Substitutions in an 82-residue minibinder against an HTH cro/C1-type domain-containing protein

The target was a bacterial HTH cro/C1-type domain-containing protein, numbered sequentially, as was the binder.

Target sequence: MSTETIGEKLRHIREEKELPLRKVAALLDIDVAILSKMERGERRITKEVVLKLADIYGYNADDLLVSFLSDKILYEIQDEDLGIEALKVAEERAKYIKANKKK

Starting binder sequence: SLRFSPEELEAIREDFRREFEEAVAEGPRSARLTYLYLRIIFMIILSINDDDDDEVEDRMRAMEADMEDVRRRALAEEEAAQ

Predicted structure:
């Protein structure tokens, strides 16, 4: 199981495709330095940027979105002694909410 | 589709406020646990709801304000009862 951040995952995908930072930053219309910081986890990556990069790289958008959400969850629980218990409860609660929405 | 209207998001937020009120009444551990999983659930709902990141942040802040208000009111009620 990977513990890499969404930024690190995006960097590895870019490097595998042999795309330079400057080219990708230009496609996103952002500074090279900003993209570099995003890949290193030093700058927040928005959902919009994640989806644009999925398209640019021809990579599965759902897989990247799962990684994006995983990072947000880990941030919420990273220093909480009840974090894992809360995550288990959140899973069960979410299933209930989804079931009621379909009614 | 799991997309929620603004009215549905407000209803979810109100339900979460009431759930947190019950947890605070149960005790500090219940309040901590409930706060954390409600934050996780709401954050996920907002993130998949096609809201932009600024709107997600604003709605999360509003929920945090609700929870702070619940704690403040519970403390005031306890002090008044002494």
């Amino acid at each position: 199981m990977s513990t890499e951040t969404i930024g690190e995952k995006l960097r590895h995908i870019r490097e595998e495709k042999e795309l330079p930072l400057r080219k990708v930053a230009a496609l996103l219309d952002i500074d090279v330095a900003i993209l570099s910081k995003m890949e290193r986890g030093e700058r927040r990556i928005t959902k919009e940027v994640v989806l644009k990069l999925a398209d640019i790289y021809g990579y599965n958008a759902d897989d990247l979105l799962v990684s994006f959400l995983s990072d947000k969850i880990l941030y919420e629980i990273q220093d909480e002694d009840l974090g894992i218990e809360a995550l288990k409860v959140a899973e069960e609660r979410a299933k209930y909410i989804k079931a009621n929405k379909k009614k | 589709s799991l997309r929620f209207s603004p009215e549905e998001l407000e209803a979810i937020r109100e339900d979460f406020r009431r759930e947190f009120e019950e947890a605070v009444a149960e005790g500090p551990r219940s309040a901590r646990l409930t706060y954390l999983y409600l934050r996780i659930i709401f954050m996920i709902i907002l993130s998949i709801n096609d809201d932009d990141d600024d709107e997600v942040e604003d709605r999360m802040r509003a929920m945090e304000a609700d929870m702070e208000d619940v704690r403040r009111r519970a403390l005031a009620e306890e002090e008044a009862a002494q």

Every structure and every judgement of binding reported here was computed; nothing was measured in the laboratory.

The first variant carried two substitutions, Glu8Met and Leu36Trp, in the starting design, which served as the initial reference. Glu8, on the binder's first helix, formed a salt bridge with target Lys101. Leu36, on the second helix, lay against target Glu80, Leu82 and Ala86. Given Glu8Met and Leu36Trp, the model expected diminished binding, and the reference was kept. The variant's placement on the target was too uncertain for new contacts to be read. Methionine cannot replace the charge of Glu8, and tryptophan is much bulkier than leucine; either change may have contributed, and the pair does not separate them.

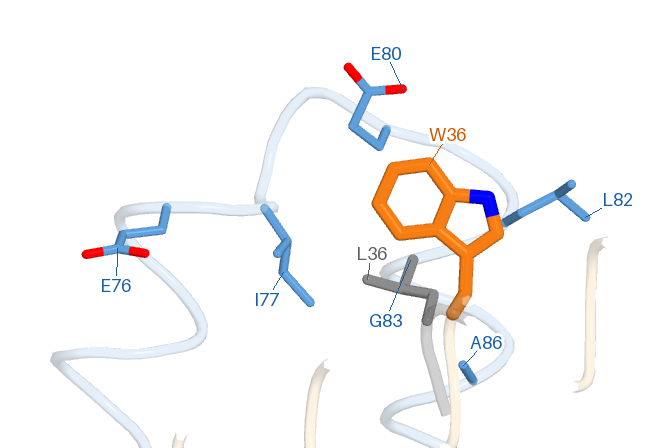
Close-up of Leu36Trp with target residues Glu76, Ile77, Glu80, Leu82, Gly83 and Ala86 (old side chain gray, new one orange, target residues blue). These views use one predicted model apiece and draw its polar contacts as dashes; the description keeps to bonds found in a majority of the models.

The next variant combined Arg29Glu and Asp50Asn. Arg29, on the second helix, touched target Leu82 and formed a salt bridge with target Glu85. Asp50, in the following loop, made only slight contact with target Lys47. Bottom line on Arg29Glu with Asp50Asn: predicted binding was about unaffected, and the reference stayed as it was. Glu29 kept only a marginal contact with Leu82 and lost the salt bridge, while Asn50 remained at the edge of Lys47. The Arg29 salt bridge therefore seemed dispensable in this pairing, although a small compensating effect from Asn50 could not be excluded.

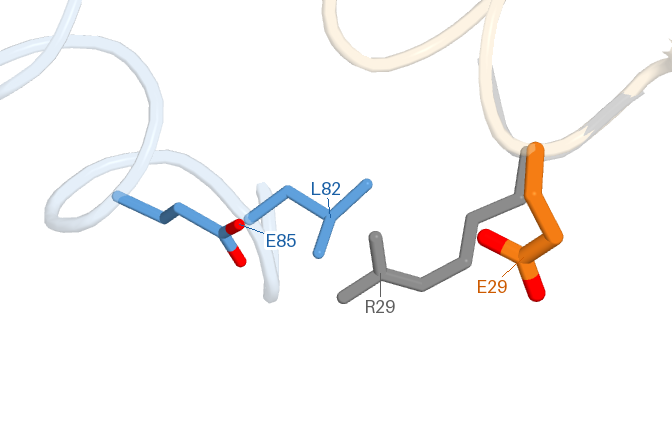
Close-up of Arg29Glu with target residues Leu82 and Glu85.

Glu8Tyr was then tested alone. The residue replaced was the same first-helix glutamate, paired with target Lys101. As for Glu8Tyr, the binder ended up binding worse by prediction, and the reference was retained. No dependable set of contacts emerged for Tyr8. Tyrosine is normally uncharged, so loss of the attraction to Lys101 is a likely reason.

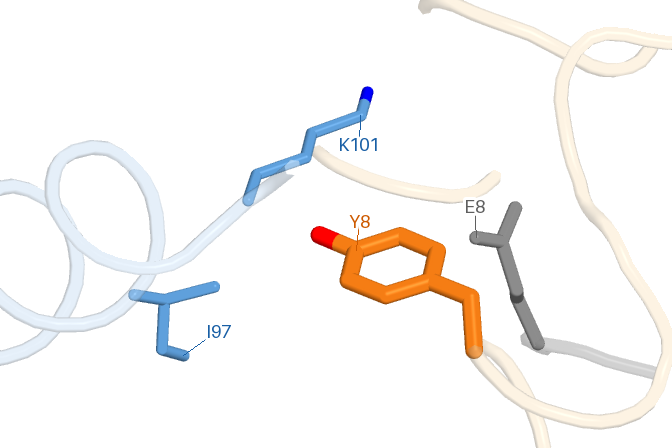
Close-up of Glu8Tyr with target residues Ile97 and Lys101.

Leu36Gln, also a single substitution, altered the second-helix leucine that met target Glu80, Leu82 and Ala86. With Leu36Gln in place, the binder was predicted to bind the target less readily, and the reference did not change. The model gave no trustworthy placement for the variant. Glutamine is similar in length to leucine but polar, which probably suits the surface of Leu82 and Ala86 poorly.

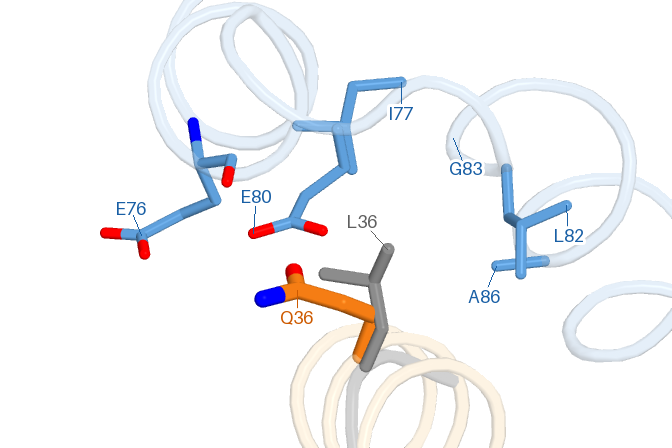
Close-up of Leu36Gln with target residues Glu76, Ile77, Glu80, Leu82, Gly83 and Ala86.

Ser47Asp changed a residue near the end of the second helix. Through its backbone, Ser47 hydrogen-bonded to target Lys47, and it made a further hydrogen bond to target Lys72. Introduced into this binder, Ser47Asp was a predicted setback for binding, and serine was kept. The interface was not resolved with confidence. An acid beside two lysines would ordinarily seem favorable, so the contacts do not explain this result.

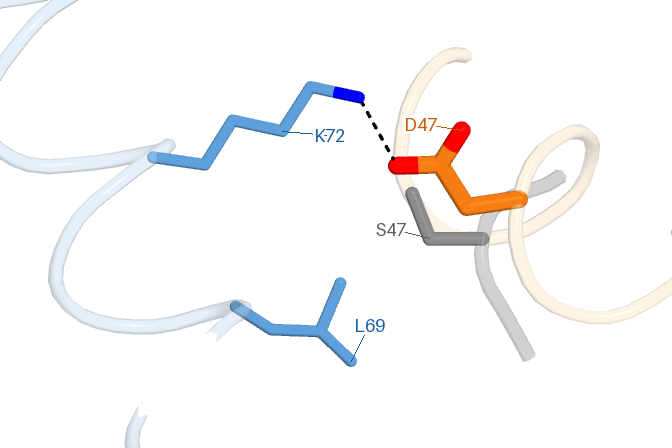
Close-up of Ser47Asp with target residues Leu69 and Lys72.

Arg3Lys altered the loop at the start of the binder, where Arg3 lay at the margin of target Lys101. Given Arg3Lys, the model expected binding to be about unaltered, and arginine remained in the reference. Lys3 formed a backbone hydrogen bond to Lys101. Because the substitution exchanged one positive side chain for another, and the new bond came from the backbone, a small effect was plausible.

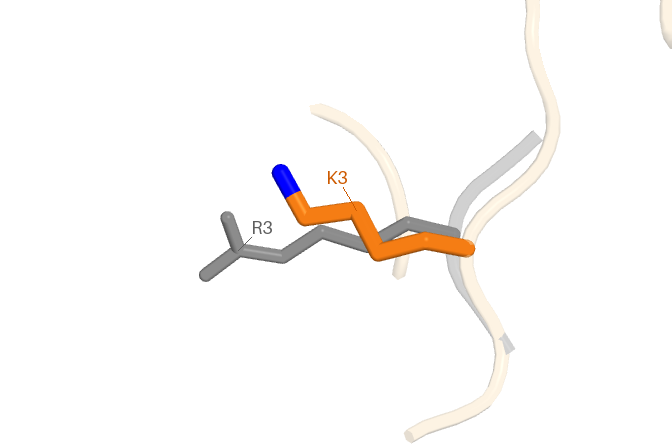
Close-up of Arg3Lys, with no target residue close enough to be drawn.

Glu19Arg replaced a first-helix glutamate that formed a salt bridge with target Arg93. Bottom line on Glu19Arg: poorer predicted binding, with the reference unchanged. The new arginine could not be assigned reliable contacts. The substitution turned an attraction into a probable repulsion, since both residues would then be positive.

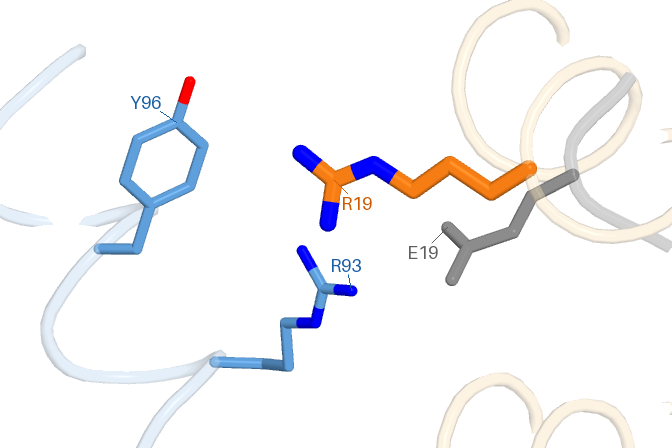
Close-up of Glu19Arg with target residues Arg93 and Tyr96.

Glu19Gly was next combined with Ile40Thr. Glu19 again started from its salt bridge with target Arg93, while Ile40, in the middle of the second helix, nestled against target Ile77, Ala86, Leu87 and Ala90. As for Glu19Gly with Ile40Thr, the binder ended up worse in predicted binding, and neither substitution was carried forward. The model was unsure how this variant would sit. Glycine removed a charge and threonine brought a smaller, more polar side chain to a greasy surface; both could have hurt, but their shares are unknown.

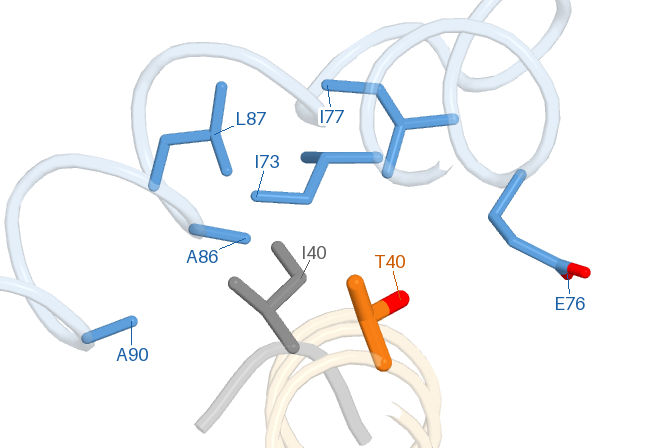
Close-up of Ile40Thr with target residues Ile73, Glu76, Ile77, Ala86, Leu87 and Ala90.

Arg32Met and Met43Ile formed another pair on the second helix. Arg32 made a salt bridge with target Asp81 and touched target Leu82. Met43 contacted target Lys72 and Ile73. With Arg32Met and Met43Ile, the binder was predicted to bind the target less readily, so both original residues stayed. No firm contacts were available for either new residue. Loss of the positive charge near Asp81 is one possible cause, but the variant did not isolate it from the change at position 43.

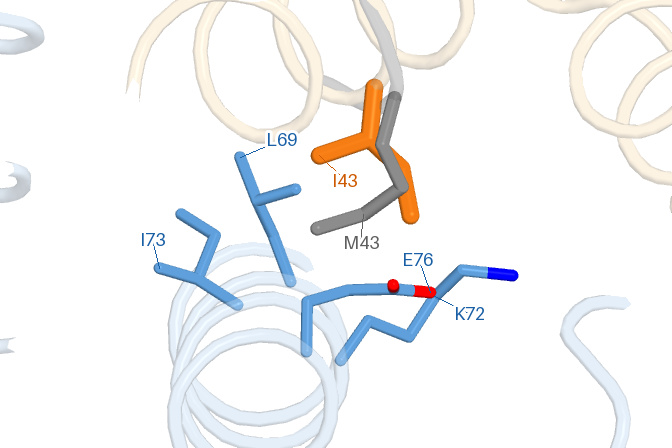
Close-up of Met43Ile with target residues Leu69, Lys72, Ile73 and Glu76.

Ile48Tyr and Asp53Val were introduced together. Ile48, at the end of the second helix, had slight contact with target Lys47 and Leu69. Asp53, on the third helix, touched target Thr46, and its side chain hydrogen-bonded to the backbone of target Lys47. Introduced into this binder, Ile48Tyr with Asp53Val was a setback for predicted binding, and the reference stood. The predicted arrangement was not reliable enough to describe. Valine's side chain cannot make the hydrogen bond that aspartate made, which may have mattered, though tyrosine's contribution remains open.

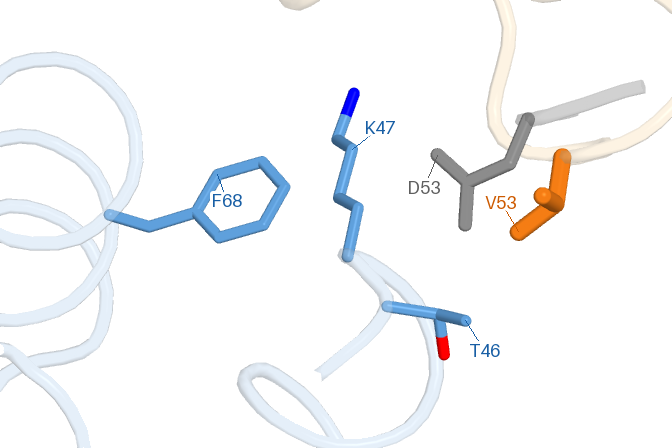
Close-up of Asp53Val with target residues Thr46, Lys47 and Phe68.

Ser47Lys was paired with Arg61Glu. Ser47 made its backbone hydrogen bond to target Lys47 and another hydrogen bond to target Lys72; Arg61, on the third helix, had no steady contact with the target. Given Ser47Lys and Arg61Glu, the model expected diminished binding, and both substitutions were dropped. Again, no clear interface was recovered. A lysine at binder position 47 would face target lysines of the same charge, a likely source of repulsion, although Arg61Glu was not tested separately.

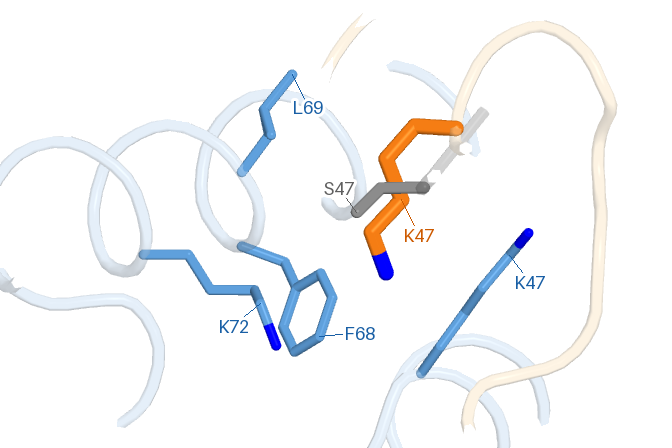
Close-up of Ser47Lys with target residues Lys47, Phe68, Leu69 and Lys72.

Phe4Tyr changed an aromatic residue in the opening loop that rested against target Lys101. Bottom line on Phe4Tyr: improved predicted binding, and the variant became the new reference. Tyr4 kept the contact with Lys101. Tyrosine preserved the aromatic ring and added a polar hydroxyl, but the listed contacts were the same and do not explain the gain.

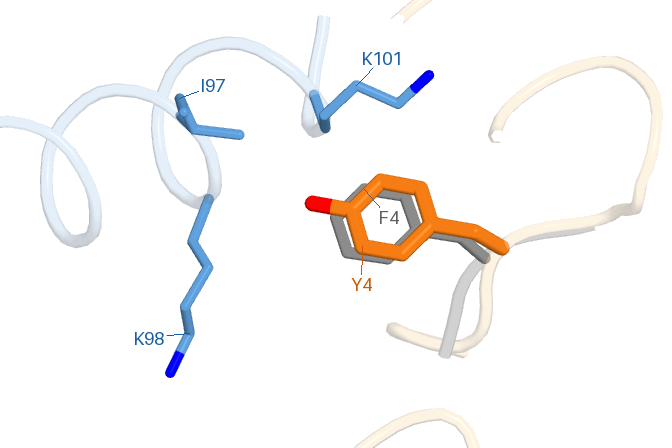
Close-up of Phe4Tyr with target residues Ile97, Lys98 and Lys101.

On this Tyr4 reference, Phe16Leu was combined with Arg32Lys. Phe16, on the first helix, touched target Ile97; Arg32 bridged to target Asp81 and lay against target Leu82. As for Phe16Leu with Arg32Lys, the binder ended up binding far worse by prediction, and the reference was kept. The model offered no dependable pose. Leucine lacks the aromatic ring of phenylalanine, whereas lysine retains arginine's positive charge, so charge loss cannot account for the drop. Which substitution was responsible is unresolved.

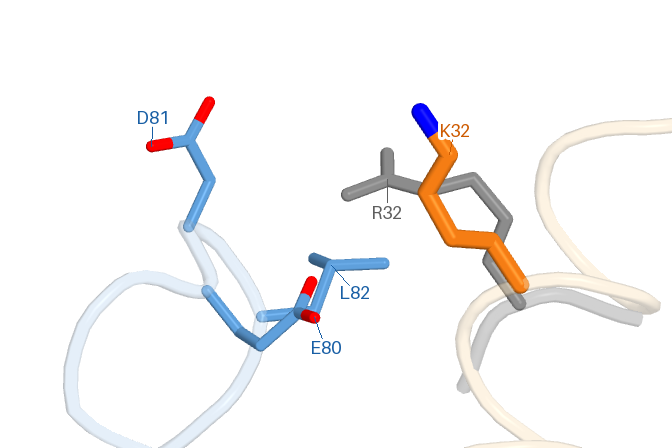
Close-up of Arg32Lys with target residues Glu80, Asp81 and Leu82.

Met43Ile returned in a new pairing, with Ser47Glu. Met43 touched target Lys72 and Ile73, and Ser47 hydrogen-bonded through its backbone to target Lys47. With Met43Ile and Ser47Glu, the binder was predicted to bind the target more readily, and both substitutions entered the reference. Ile43 contacted Lys72 and Glu76. Glu47 kept the backbone hydrogen bond, formed salt bridges with target Lys47 and Lys72, and reached target Leu69. The new opposite-charge pairs are a plausible reason for the gain, but the effect of Ile43 was not isolated.

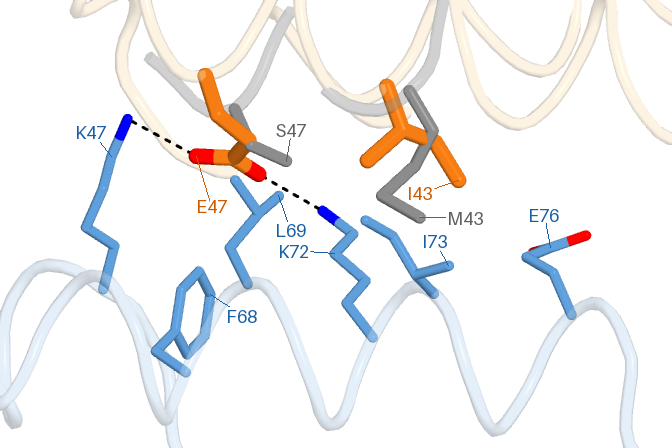
Close-up of Ser47Glu and Met43Ile with target residues Lys47, Phe68, Leu69, Lys72, Ile73 and Glu76.

Leu36Met and Asp53Val were placed in the updated reference. Leu36 covered target Glu80, Leu82 and Ala86. Asp53 touched target Thr46 and Lys47 and hydrogen-bonded through its side chain to the backbones of target Lys47 and Glu48, despite lying near the like charge of Glu48. Introduced into this binder, Leu36Met with Asp53Val was a large predicted setback for binding, and neither was retained. The new contacts could not be read with confidence. Loss of the aspartate's hydrogen bonds may have contributed; methionine is still nonpolar, so polarity does not explain any effect at position 36.

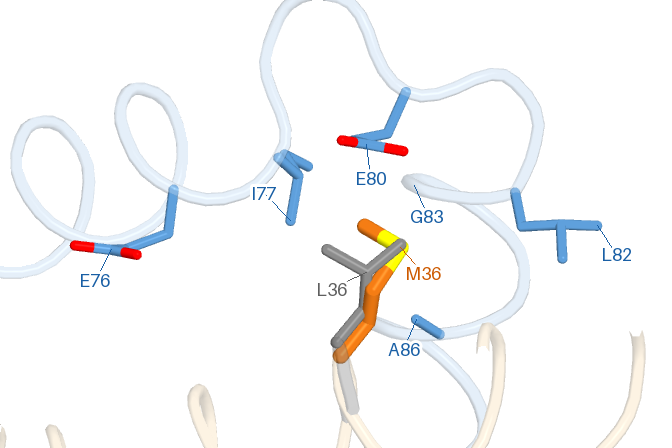
Close-up of Leu36Met with target residues Glu76, Ile77, Glu80, Leu82, Gly83 and Ala86.

Ile48Glu was tested alone at the end of the second helix, where Ile48 only grazed target Lys98. Given Ile48Glu, the model expected improved binding, and the substitution was carried forward. Glu48 formed a salt bridge with Lys98. Replacing a marginal nonpolar contact with an opposite-charge pair probably accounts for the gain.

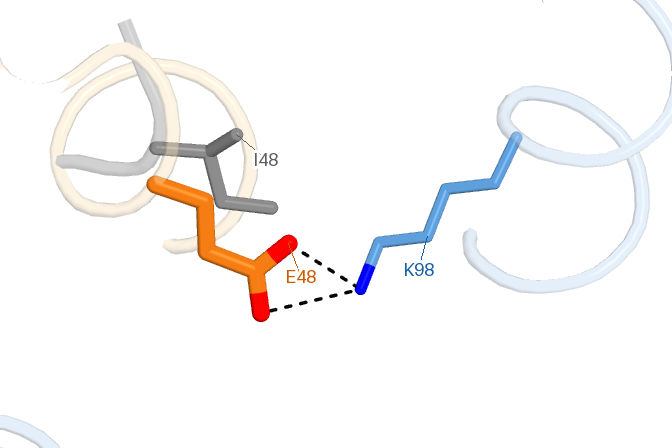
Close-up of Ile48Glu with target residue Lys98.

Tyr4Phe, which restored the original residue at position 4, was joined by Leu38Ala. Tyr4 contacted target Lys101, while Leu38, on the second helix, had no steady contact with the target. Bottom line on Tyr4Phe with Leu38Ala: improved predicted binding, and both changes entered the reference. Phe4 now met target Ile97 and Lys98 as well as Lys101; Ala38 still touched nothing steadily, and binder Tyr37 lost its contact with target Ala90. The wider nonpolar contact of Phe4 may have helped, but Leu38Ala could also have contributed.

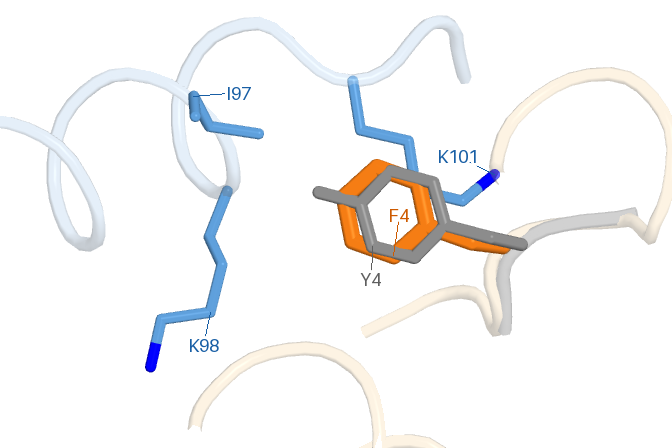
Close-up of Tyr4Phe with target residues Ile97, Lys98 and Lys101.

Glu47Asp shortened the acidic side chain at binder position 47. Glu47 made salt bridges with target Lys47 and Lys72, touched target Phe68, Leu69 and Lys72, and held its backbone hydrogen bond to Lys47. As for Glu47Asp, the binder ended up binding about as well as before by prediction, and glutamate was kept. Asp47 retained the backbone bond, the Lys47 salt bridge and the Leu69 contact, but lost its contacts with Lys72 and Phe68. Binder Asp50 gained a salt bridge with Lys47, and binder Glu48 gained further contact with target Lys98. These gains may have offset the losses.

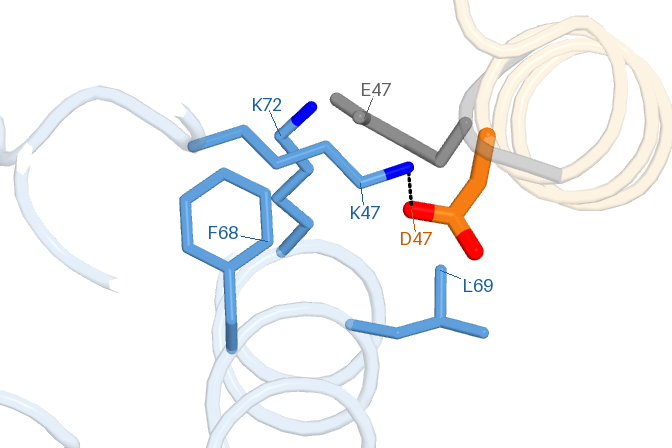
Close-up of Glu47Asp with target residues Lys47, Phe68, Leu69 and Lys72.

Glu8Gly and Asp53Ala were introduced together. Glu8 held its salt bridge with target Lys101; Asp53 touched target Thr46 and Lys47 and hydrogen-bonded to the backbones of Lys47 and target Glu48. With Glu8Gly and Asp53Ala, the binder was predicted to bind the target less readily, and the reference was unchanged. Gly8 had no steady target contact, and Ala53 kept only Thr46. Elsewhere, the backbone hydrogen bond to Lys101 passed from binder Arg3 to Leu2, and Tyr37 regained Ala90, but Phe4 lost Lys98 and Leu33 lost Leu82. The missing charge and hydrogen bonds offer a likely explanation, without showing which substitution mattered more.

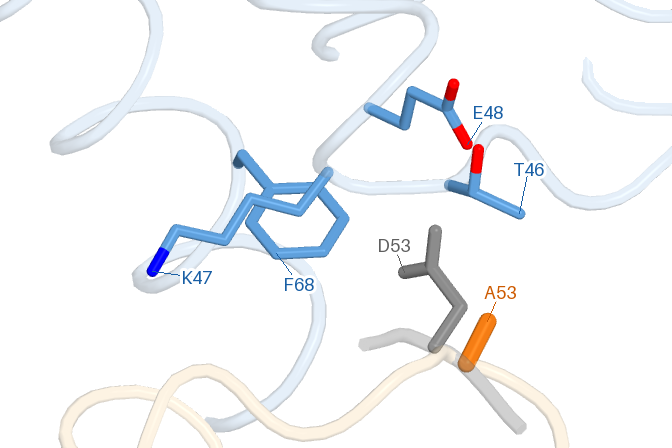
Close-up of Asp53Ala with target residues Thr46, Lys47, Glu48 and Phe68.

The best design was therefore the reference carrying Leu38Ala, Met43Ile, Ser47Glu and Ile48Glu, with the original Phe4 restored. It was predicted to bind far better than the starting design, with a confidently modelled interface.

Final binder sequence: SLRFSPEELEAIREDFRREFEEAVAEGPRSARLTYLYARIIFIIILEENDDDDDEVEDRMRAMEADMEDVRRRALAEEEAAQ

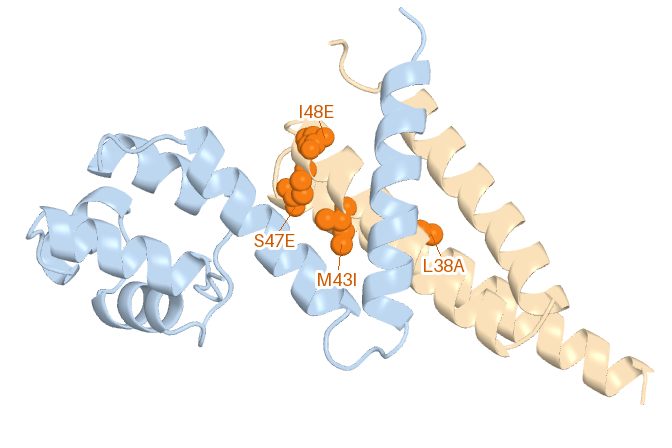
The whole final complex, with the target pale blue, the binder pale orange and the side chains that differ from the start shown as orange spheres.

Taken together, the predictions favored a binder with a nonpolar second helix flanked by well-placed charges. Leu33, Leu36, Tyr37, Ile40, Ile41 and Ile44 covered a largely greasy target surface that included Ile73, Ile77, Leu82, Ala86 and Ala90. Leucine was the best choice tested at position 36: glutamine alone was unfavorable, and tryptophan and methionine fared poorly in pairs. Ile40 also seemed worth keeping, though threonine was tried only alongside another change. Isoleucine at position 43 appeared in both a poorer pair and a better one, so its own value remained uncertain.

Around this center, the target's basic residues favored acidic partners. Glu8 suited Lys101 and Glu19 suited Arg93; a single substitution at each position lowered predicted binding. Glu48 suited Lys98, the clearest isolated gain. At position 47, glutamate engaged Lys47 and Lys72, and aspartate was equivalent in the later reference, yet aspartate was unfavorable in the starting design. An acid there thus appeared to depend on its surroundings, while lysine looked like a poor choice. Asp53 was best kept for its hydrogen bonds to the target backbone, although its replacements were always tested in pairs.

Near target Glu80 and Asp81, Arg32 was the safest choice, but neither methionine nor lysine was tested there alone. Arg29 appeared more replaceable. Position 4 favored an aromatic side chain, with no settled preference between phenylalanine and tyrosine. The predictions advised against placing positive charge opposite Arg93, removing the acid that faces Lys101, or putting a polar side chain at position 36.